How do you hold on to a surface that is greasy in one place and charged in the next? That is the problem posed by our target, a DUF3786 domain-containing protein. Its site joins oily helices to an exposed strand where acids, a lysine and hydrophobic residues sit side by side. Everything here, structures and binding outcomes alike, is computed by prediction rather than measured at the bench.

Here is the target chain: MEKQKYILNNTYGINGIEKISLKEIMKIFSVPEEVEMKLSDDKITISIDLIYKGLKIYYSLYFFVENLKKPENQSLTFCMEKLYLNNRESIKVGDEIKTVLPKIRKYLKRNNKNLNFKYEEDKFFGEYLFDDGNIHIFFEKFGSKKVMDDIMISLPYEDILPENKEVLAEISKIMEIKNKIDGLFWDE

And here is the 67-residue minibinder we begin with: MRRRPRPIEAETDDELLALFRFIAAVSDGPDEAIVTLPSGPYLVRLLELYRDDDGNIVFRFRIEPLD

A model of the two together, with the target as the first chain:
């Protein structure tokens, strides 16, 4: 079966996503193969990872500590094996960084984006963060070669959409069950 | 022999909300359920429930189409 293509639009959405919307994600990407949910120990963050073949979508909700029922912000990050920068040009895990960078710069110029980036490396690994982290590229070093090993695309933070609030209520029920289970561990 | 779980129909046509509503039900009851979503029937299975090294509570679910 053919893999779904993941195409970057000019607002850093994938496949036409323009806002952080779980309904829109499900409409475009369908039902995931796996879901991973995390509640941080301090209850500031609930993370939902939607796992598809060749794509992981990190959806995060941020709260004030005192009010788990009323999130303040949400974020969305796409982590994928292959990214199309338009209908024809792509970058993928396994590409040498020297071939990747010109393609990313071309995308940024074409879409009137900031060309600045942060760059860090150590003995074995490194990363590029383009346009304040909206495009995040990771690589591993093999001698003089730098081979891309991860691609992350992030949408900026935004307020919670009303439609997501009903999903949050169901997530809160799951977290209530988790707290009950934690109580059992303490009794041992 | 363990009996297969009964199908749980969605109460809404919002596929994402229906999915999370059924995940919540499975987390408190049996470790798997058959869920009928607008896109079709699925087997939802709780794979893991644990506390990670950072203290986060983690639920992992596998979702398999039955058609």

Look at how this binder sits. Its first helix lays L16 and F20 against target residues such as L22, M26, M37 and I48. Its last strand runs along the target's strand, the backbones of binder I57, F59, F61 and I63 hydrogen-bonding with L39, M37, V35 and E33. Binder R60 and R62 reach target E34. This is the current lead, and each mutant is judged against whichever lead stands at the time.

Take Y50F/R60H first. Y50 only grazes target E36, while R60 forms a salt bridge with E34 and lies against E36. Would you expect this pair to help the binder engage the target? No, predicted engagement seems about unaffected, and the lead stays. F50 makes no steady contact, but H60 still hydrogen-bonds to E34, which may soften the loss of the arginine. R62 loses its own salt bridge with E34, at no visible cost.

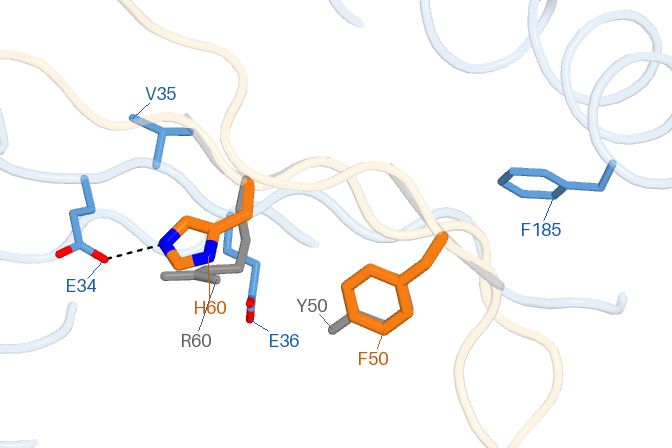
Y50F and R60H near target E34, V35, E36 and F185, with old side chains gray, new ones orange and the target's residues blue. Each close-up shows one of several predicted models, with close polar atoms joined by dashes; only those that persist from model to model count as bonds in the text.

Next, L47V/N56F/F61W. L47 hardly meets E34, N56 sits on S40, and F61 offers V35 only its backbone. Which direction does predicted binding move? Roughly nowhere; the lead is kept. F56 spreads over K38, L39 and S40, and W61 adds contact with M37, yet the helix loses V167 and I177. Perhaps the gains and losses cancel.

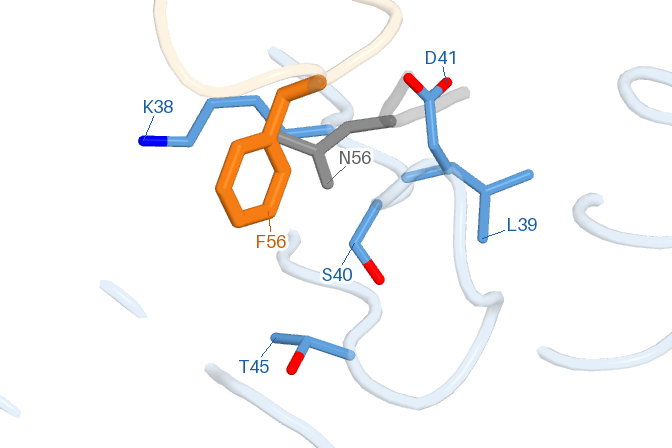
N56F beside target K38, L39, S40, D41 and T45.

Now D52Y/G55E/R62H. D52 lies loosely near K38, G55 near D41, and R62 holds E34 by a salt bridge. Does this mutant bind more tightly than the current lead? No, less tightly, by prediction, so it is set aside. Y52 finds no steady partner, H62 has only light contact with E33 and E34, and E55 presses against D41. Acid against acid is a plausible part of the trouble, though three replacements arrive together.

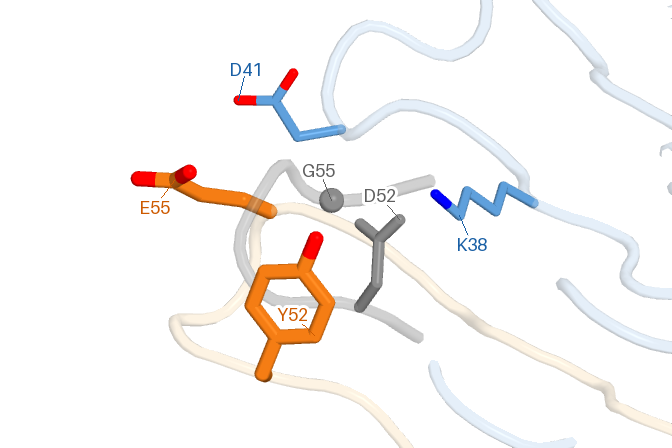
G55E and D52Y near target K38 and D41.

What about L37F/I63E? L37 lightly touches V31; I63 packs there too, and its backbone bonds with E33. How would you report the expected outcome relative to the current lead? Likely impaired, and the lead stands. F37 gains firmer contact with V31, and E63 keeps both its contacts. But E63 sets a negative charge against an oily residue, close to the target's own acids, which may be what hurts.

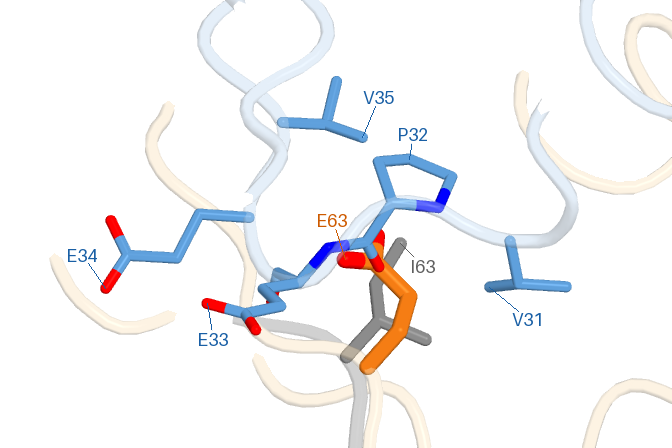
I63E near target V31, P32, E33, E34 and V35.

Consider F20I/D28E/R51E. F20 covers M37, I48 and V167; D28 touches I177; R51 has salt bridges with D41 and D182 but also sits near the like-charged K178. Does the binder become less sticky toward the target? No, about equally sticky in the model, and the lead is unchanged. I20 keeps M37 and reaches E170, and E28 keeps I177. E51 gives up both salt bridges and now sits near D41, another acid; escaping K178 may offset some of that.

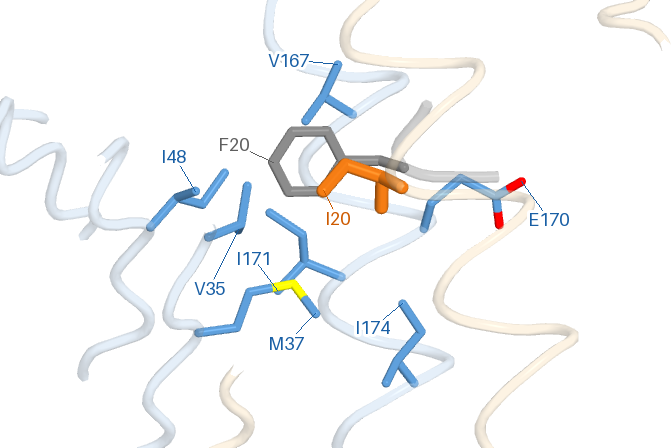
F20I among target V35, M37, I48, V167, E170, I171 and I174.

Try L17M/I57L. L17 rests on E166 and V167, while I57 packs on K178 and pairs its backbone with L39. Might this mutant be expected to bind more poorly? No; predicted binding is similar, and the lead remains. M17 keeps V167, and L57 keeps its contacts while adding N179. Swapping one oily side chain for another probably preserves the character of both spots, even as R21 loses its salt bridge with E170.

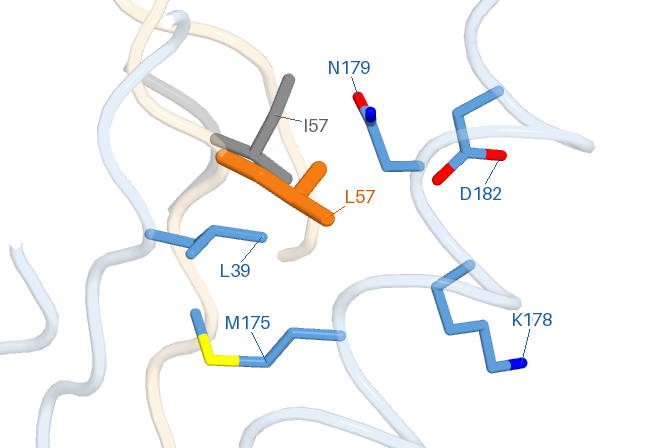
I57L near target L39, M175, K178, N179 and D182.

Keep I57L, but pair it with F20I, again starting from the lead, where F20 covers M37, I48 and V167 and I57 meets L39 and K178. Would you expect this to help? No, predicted engagement seems much the same, so nothing is carried forward. I20 touches I48, E170 and I171, and L57 reaches M175, K178 and N179. Both positions stay hydrophobic, a likely reason they tolerate the change.

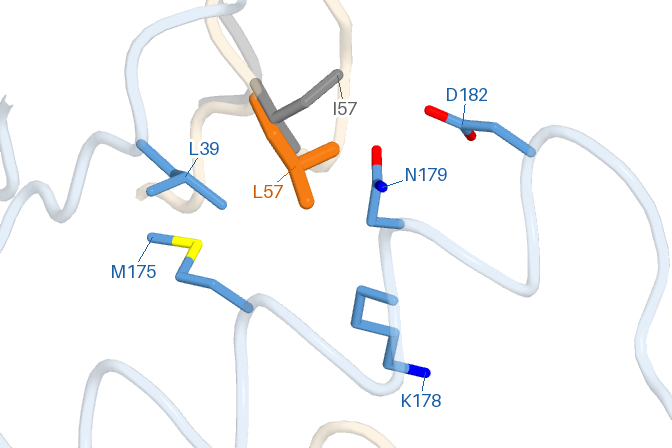
I57L, in the mutant that also carries F20I, near target L39, M175, K178, N179 and D182.

Now D14E/V58T/F59K. D14 just brushes K23, V58 packs on E36 and K38, and F59 packs on I174 while its backbone pairs with M37. Which way does binding move? Downward, and far, according to the prediction; the lead holds. T58 keeps its contacts and K59 its backbone bond, but K59 no longer covers I174, and the whole pose shifts. A charged side chain in an oily spot is the likeliest culprit, though not an isolated one.

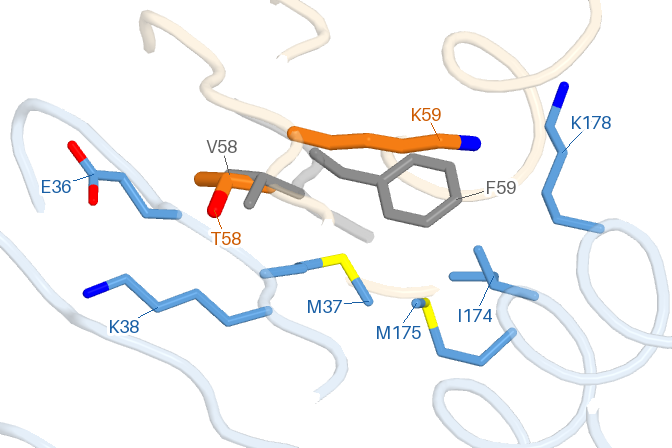
F59K and V58T near target E36, M37, K38, I174, M175 and K178.

Look back at the helix with L17A/F20H, where L17 meets E166 and V167 and F20 meets M37, I48 and V167. Does this mutant bind more tightly? No, far less tightly, the model predicts, and it goes no further. Neither A17 nor H20 has a steady contact, and the binder moves. Losing oily bulk at both places probably weakens the helix's hold; their shares can't be separated.

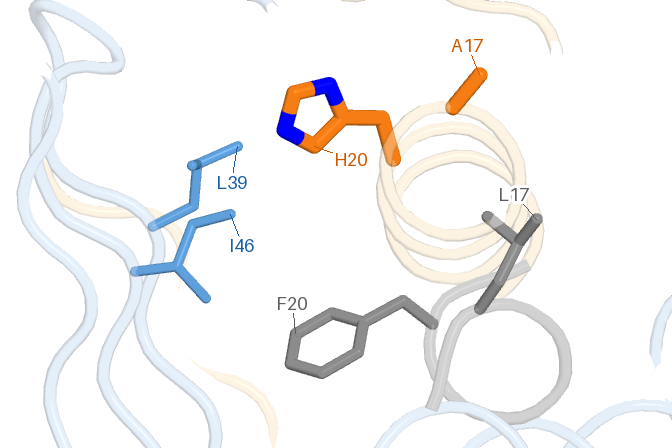
F20H and L17A near target L39 and I46, with the old binder laid onto the new pose.

Here is L17M/I23A. L17 has the same two partners, and I23 lightly touches I174. What outcome do you expect relative to the current lead? Likely comparable, so the lead stays. M17 moves to K173 and A23 touches nothing steadily. The helix loses several contacts, while binder I57 gains L39 and F61 gains V35, which may balance them.

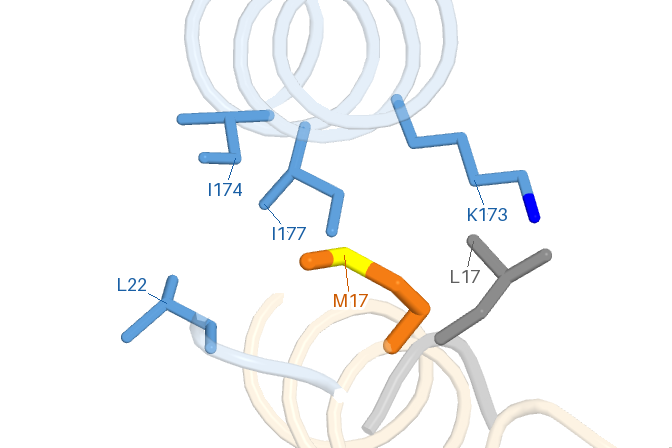
L17M near target L22, K173, I174 and I177, with the old binder laid onto the new pose.

On to R51E/N56D. R51 has its salt bridges with D41 and D182, with K178 close by; N56 packs on S40. Is the binder less sticky now? No, it is predicted to be stickier, and both replacements carry forward in a new lead. D56 forms a salt bridge with K38, and its side chain hydrogen-bonds to the backbone of D41. D52 also pairs with K38. Opposite charges meeting at K38 plausibly explain the gain, despite E51 sitting near the acidic D182.

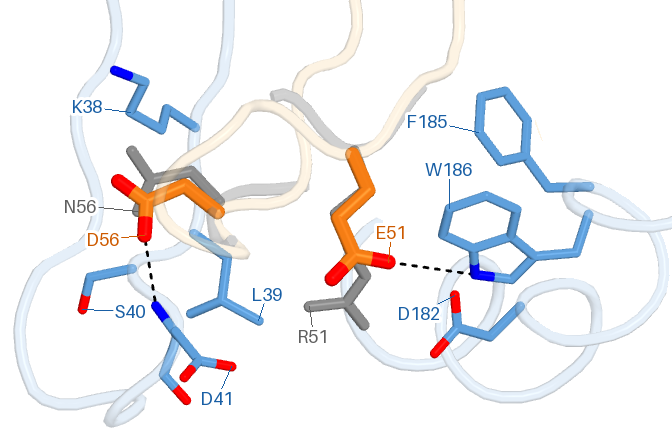
N56D and R51E near target K38, L39, S40, D41, D182, F185 and W186.

From this lead, test R62E/I63R. R62 has a salt bridge with E34; I63 packs on P32 and pairs its backbone with E33. Might binding be poorer? Yes, far poorer binding is expected, and the lead is kept. The model can't place either new residue with confidence. E62 would bring an acid toward E34, and R63 a charge to an oily spot, so either could contribute.

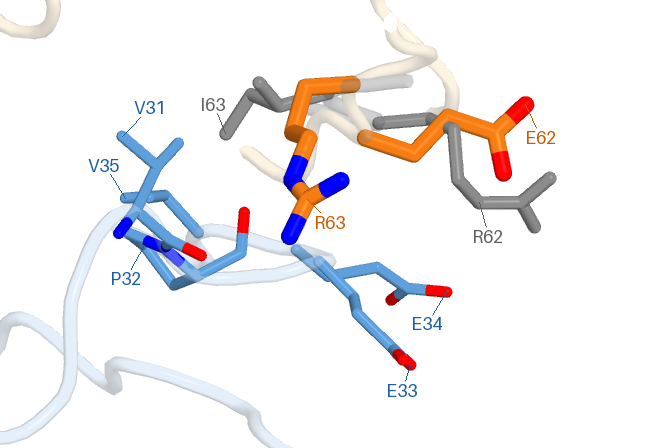
I63R and R62E near target V31, P32, E33, E34 and V35, with the variant laid onto the earlier design's pose.

Then D52E/I57F. D52 has its salt bridge with K38; I57 packs on K178 and pairs its backbone with L39. Would you expect help? No, the pair is predicted to hinder engagement, and it is dropped. E52 keeps the salt bridge, and F57 keeps the backbone bond while moving from K178 to F185. These contacts don't explain the loss.

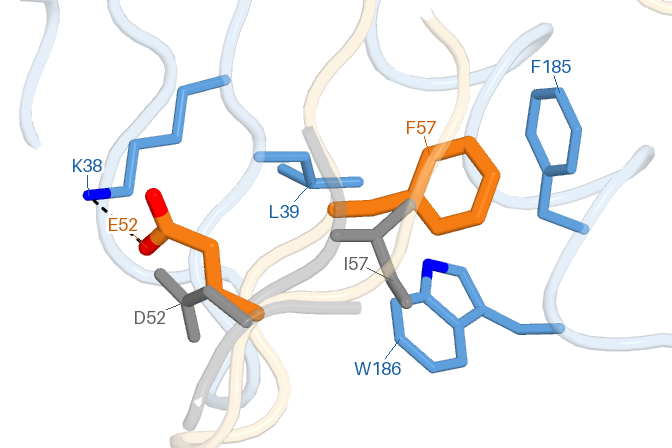
I57F and D52E near target K38, L39, F185 and W186, with the old binder laid onto the new pose.

Return to the helix for E15L/L19I/I23A. E15 barely meets M26 and V31, L19 packs on M26 and P32, and I23 packs on V35. Which direction now? Upward, by prediction, and all three replacements join the lead. L15 packs firmly on M26 and V31, I19 shifts to V35, and A23 makes only light contacts. Trading a charge for an oily side chain at 15 suits those neighbors, though the credit remains shared.

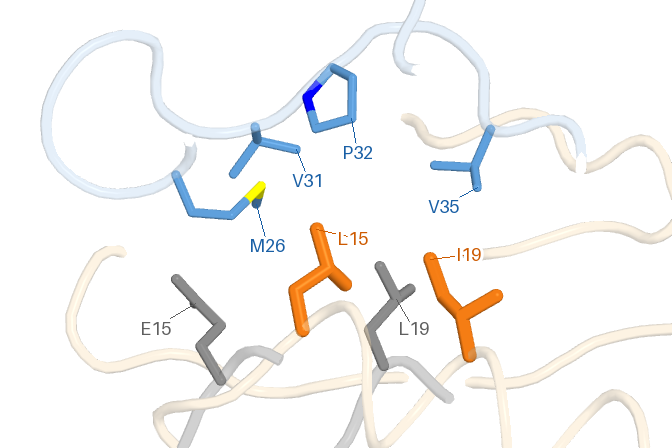
E15L and L19I near target M26, V31, P32 and V35, with the old binder laid onto the new pose.

How about A24I/L49F? A24 packs on K180, L49 on F185. Does the mutant bind more tightly? No, about as tightly, the model suggests, so the lead stands. I24 adds I177, and F49 keeps F185. The extra oily contact brings no clear predicted benefit.

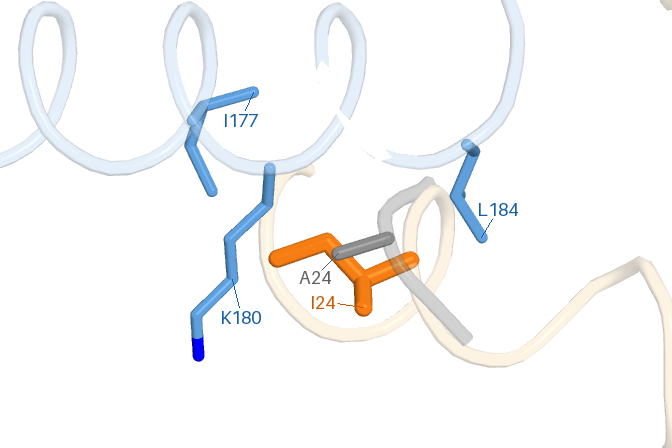
A24I near target I177, K180 and L184.

Change position 49 differently, with L49T/D54E. L49 still packs on F185, and D54 only grazes D41. What should we report? Likely impaired binding, with the lead retained. T49 has no steady contact, E54 merely grazes D41 as before, and I57 also loses F185. A smaller, more polar side chain probably serves this oily spot less well.

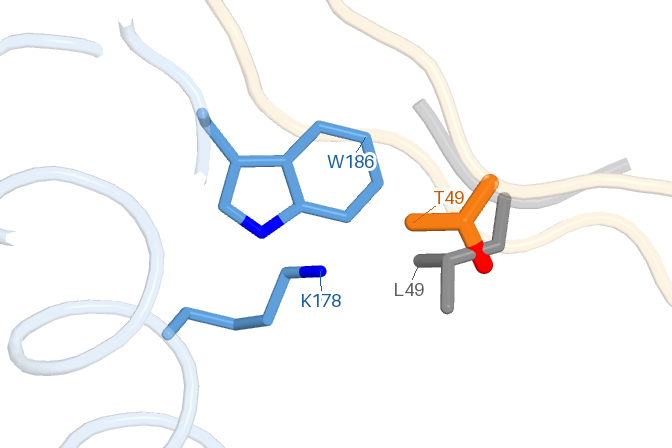
L49T near target K178 and W186, with the old binder laid onto the new pose.

Now Y42G/D54N/I57W. Y42 packs on V31, D54 grazes D41, and I57 packs on F185 with its backbone paired to L39. Does the binder become less sticky? Yes, far less, by prediction; the lead is untouched. W57 gathers L39, I177, K178 and I181, but G42 touches nothing steadily, and L16 loses M26 and V35. Removing the whole side chain at 42 may cost more than the tryptophan returns.

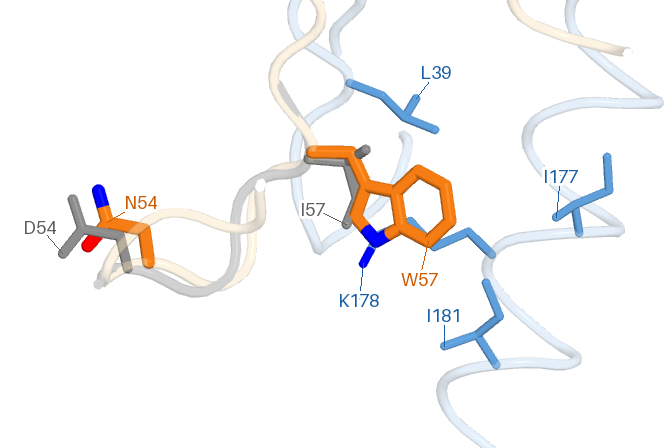
I57W and D54N near target L39, I177, K178 and I181, with the old binder laid onto the new pose.

Finally, E51R/F61W/R62Q. E51 lies loosely by W186, F61 pairs its backbone with V35, and R62 lightly touches E33 and E34. Might this bind more poorly? Yes, poorer binding is expected, and the lead survives. R51 grazes D41 and F185, W61 adds packing on V35, and Q62 keeps its light contacts. Elsewhere, D56 loses its salt bridge with K38, a plausible part of the cost.

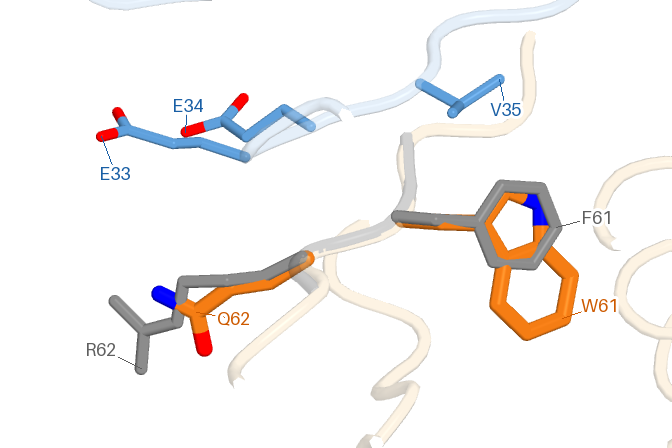
F61W and R62Q near target E33, E34 and V35.

So the best design carries E15L, L19I, I23A, R51E and N56D, and is predicted to bind far better than the starting one: MRRRPRPIEAETDDLLLAIFRFAAAVSDGPDEAIVTLPSGPYLVRLLELYEDDDGDIVFRFRIEPLD

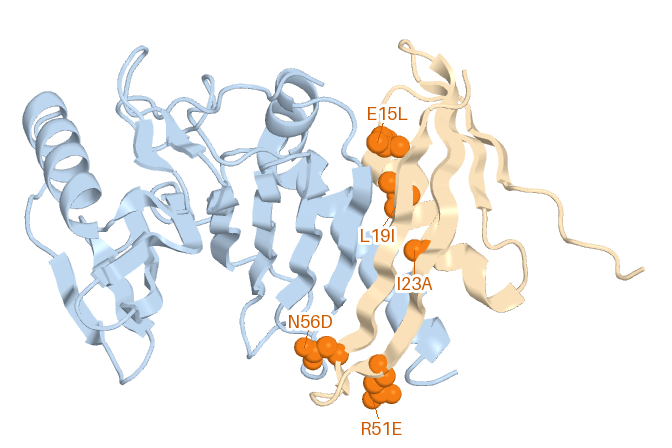
The whole final complex, with the target pale blue, the binder pale orange and the side chains that differ from the start shown as orange spheres.

What, then, does this target want? On the binder's helix, the predictions favor oily side chains at 15, 16, 19 and 20, facing M26, V31, V35, M37 and I48. Position 20 accepts isoleucine as well as phenylalanine, but histidine there, alongside L17A, goes with a large predicted loss. Position 17 tolerates methionine.

On the last strand, 57, 59, 61 and 63 carry the backbone pairing. Keep 59 and 63 oily, since the mutants that charge them all fare worse, though always with companions. At 57, isoleucine or leucine looks safer than phenylalanine or tryptophan, again with that caution. Keep an oily residue at 49 for F185, and Y42 for V31.

Charge needs matching. Acids at 52 and 56 suit K38, while a basic or hydrogen-bonding residue at 60 suits E34. Avoid adding acids beside D41 or the E33 and E34 pair without a compensating partner: E51 is tolerated, but the mutants with E55, E62 or E63 are all predicted to lose ground.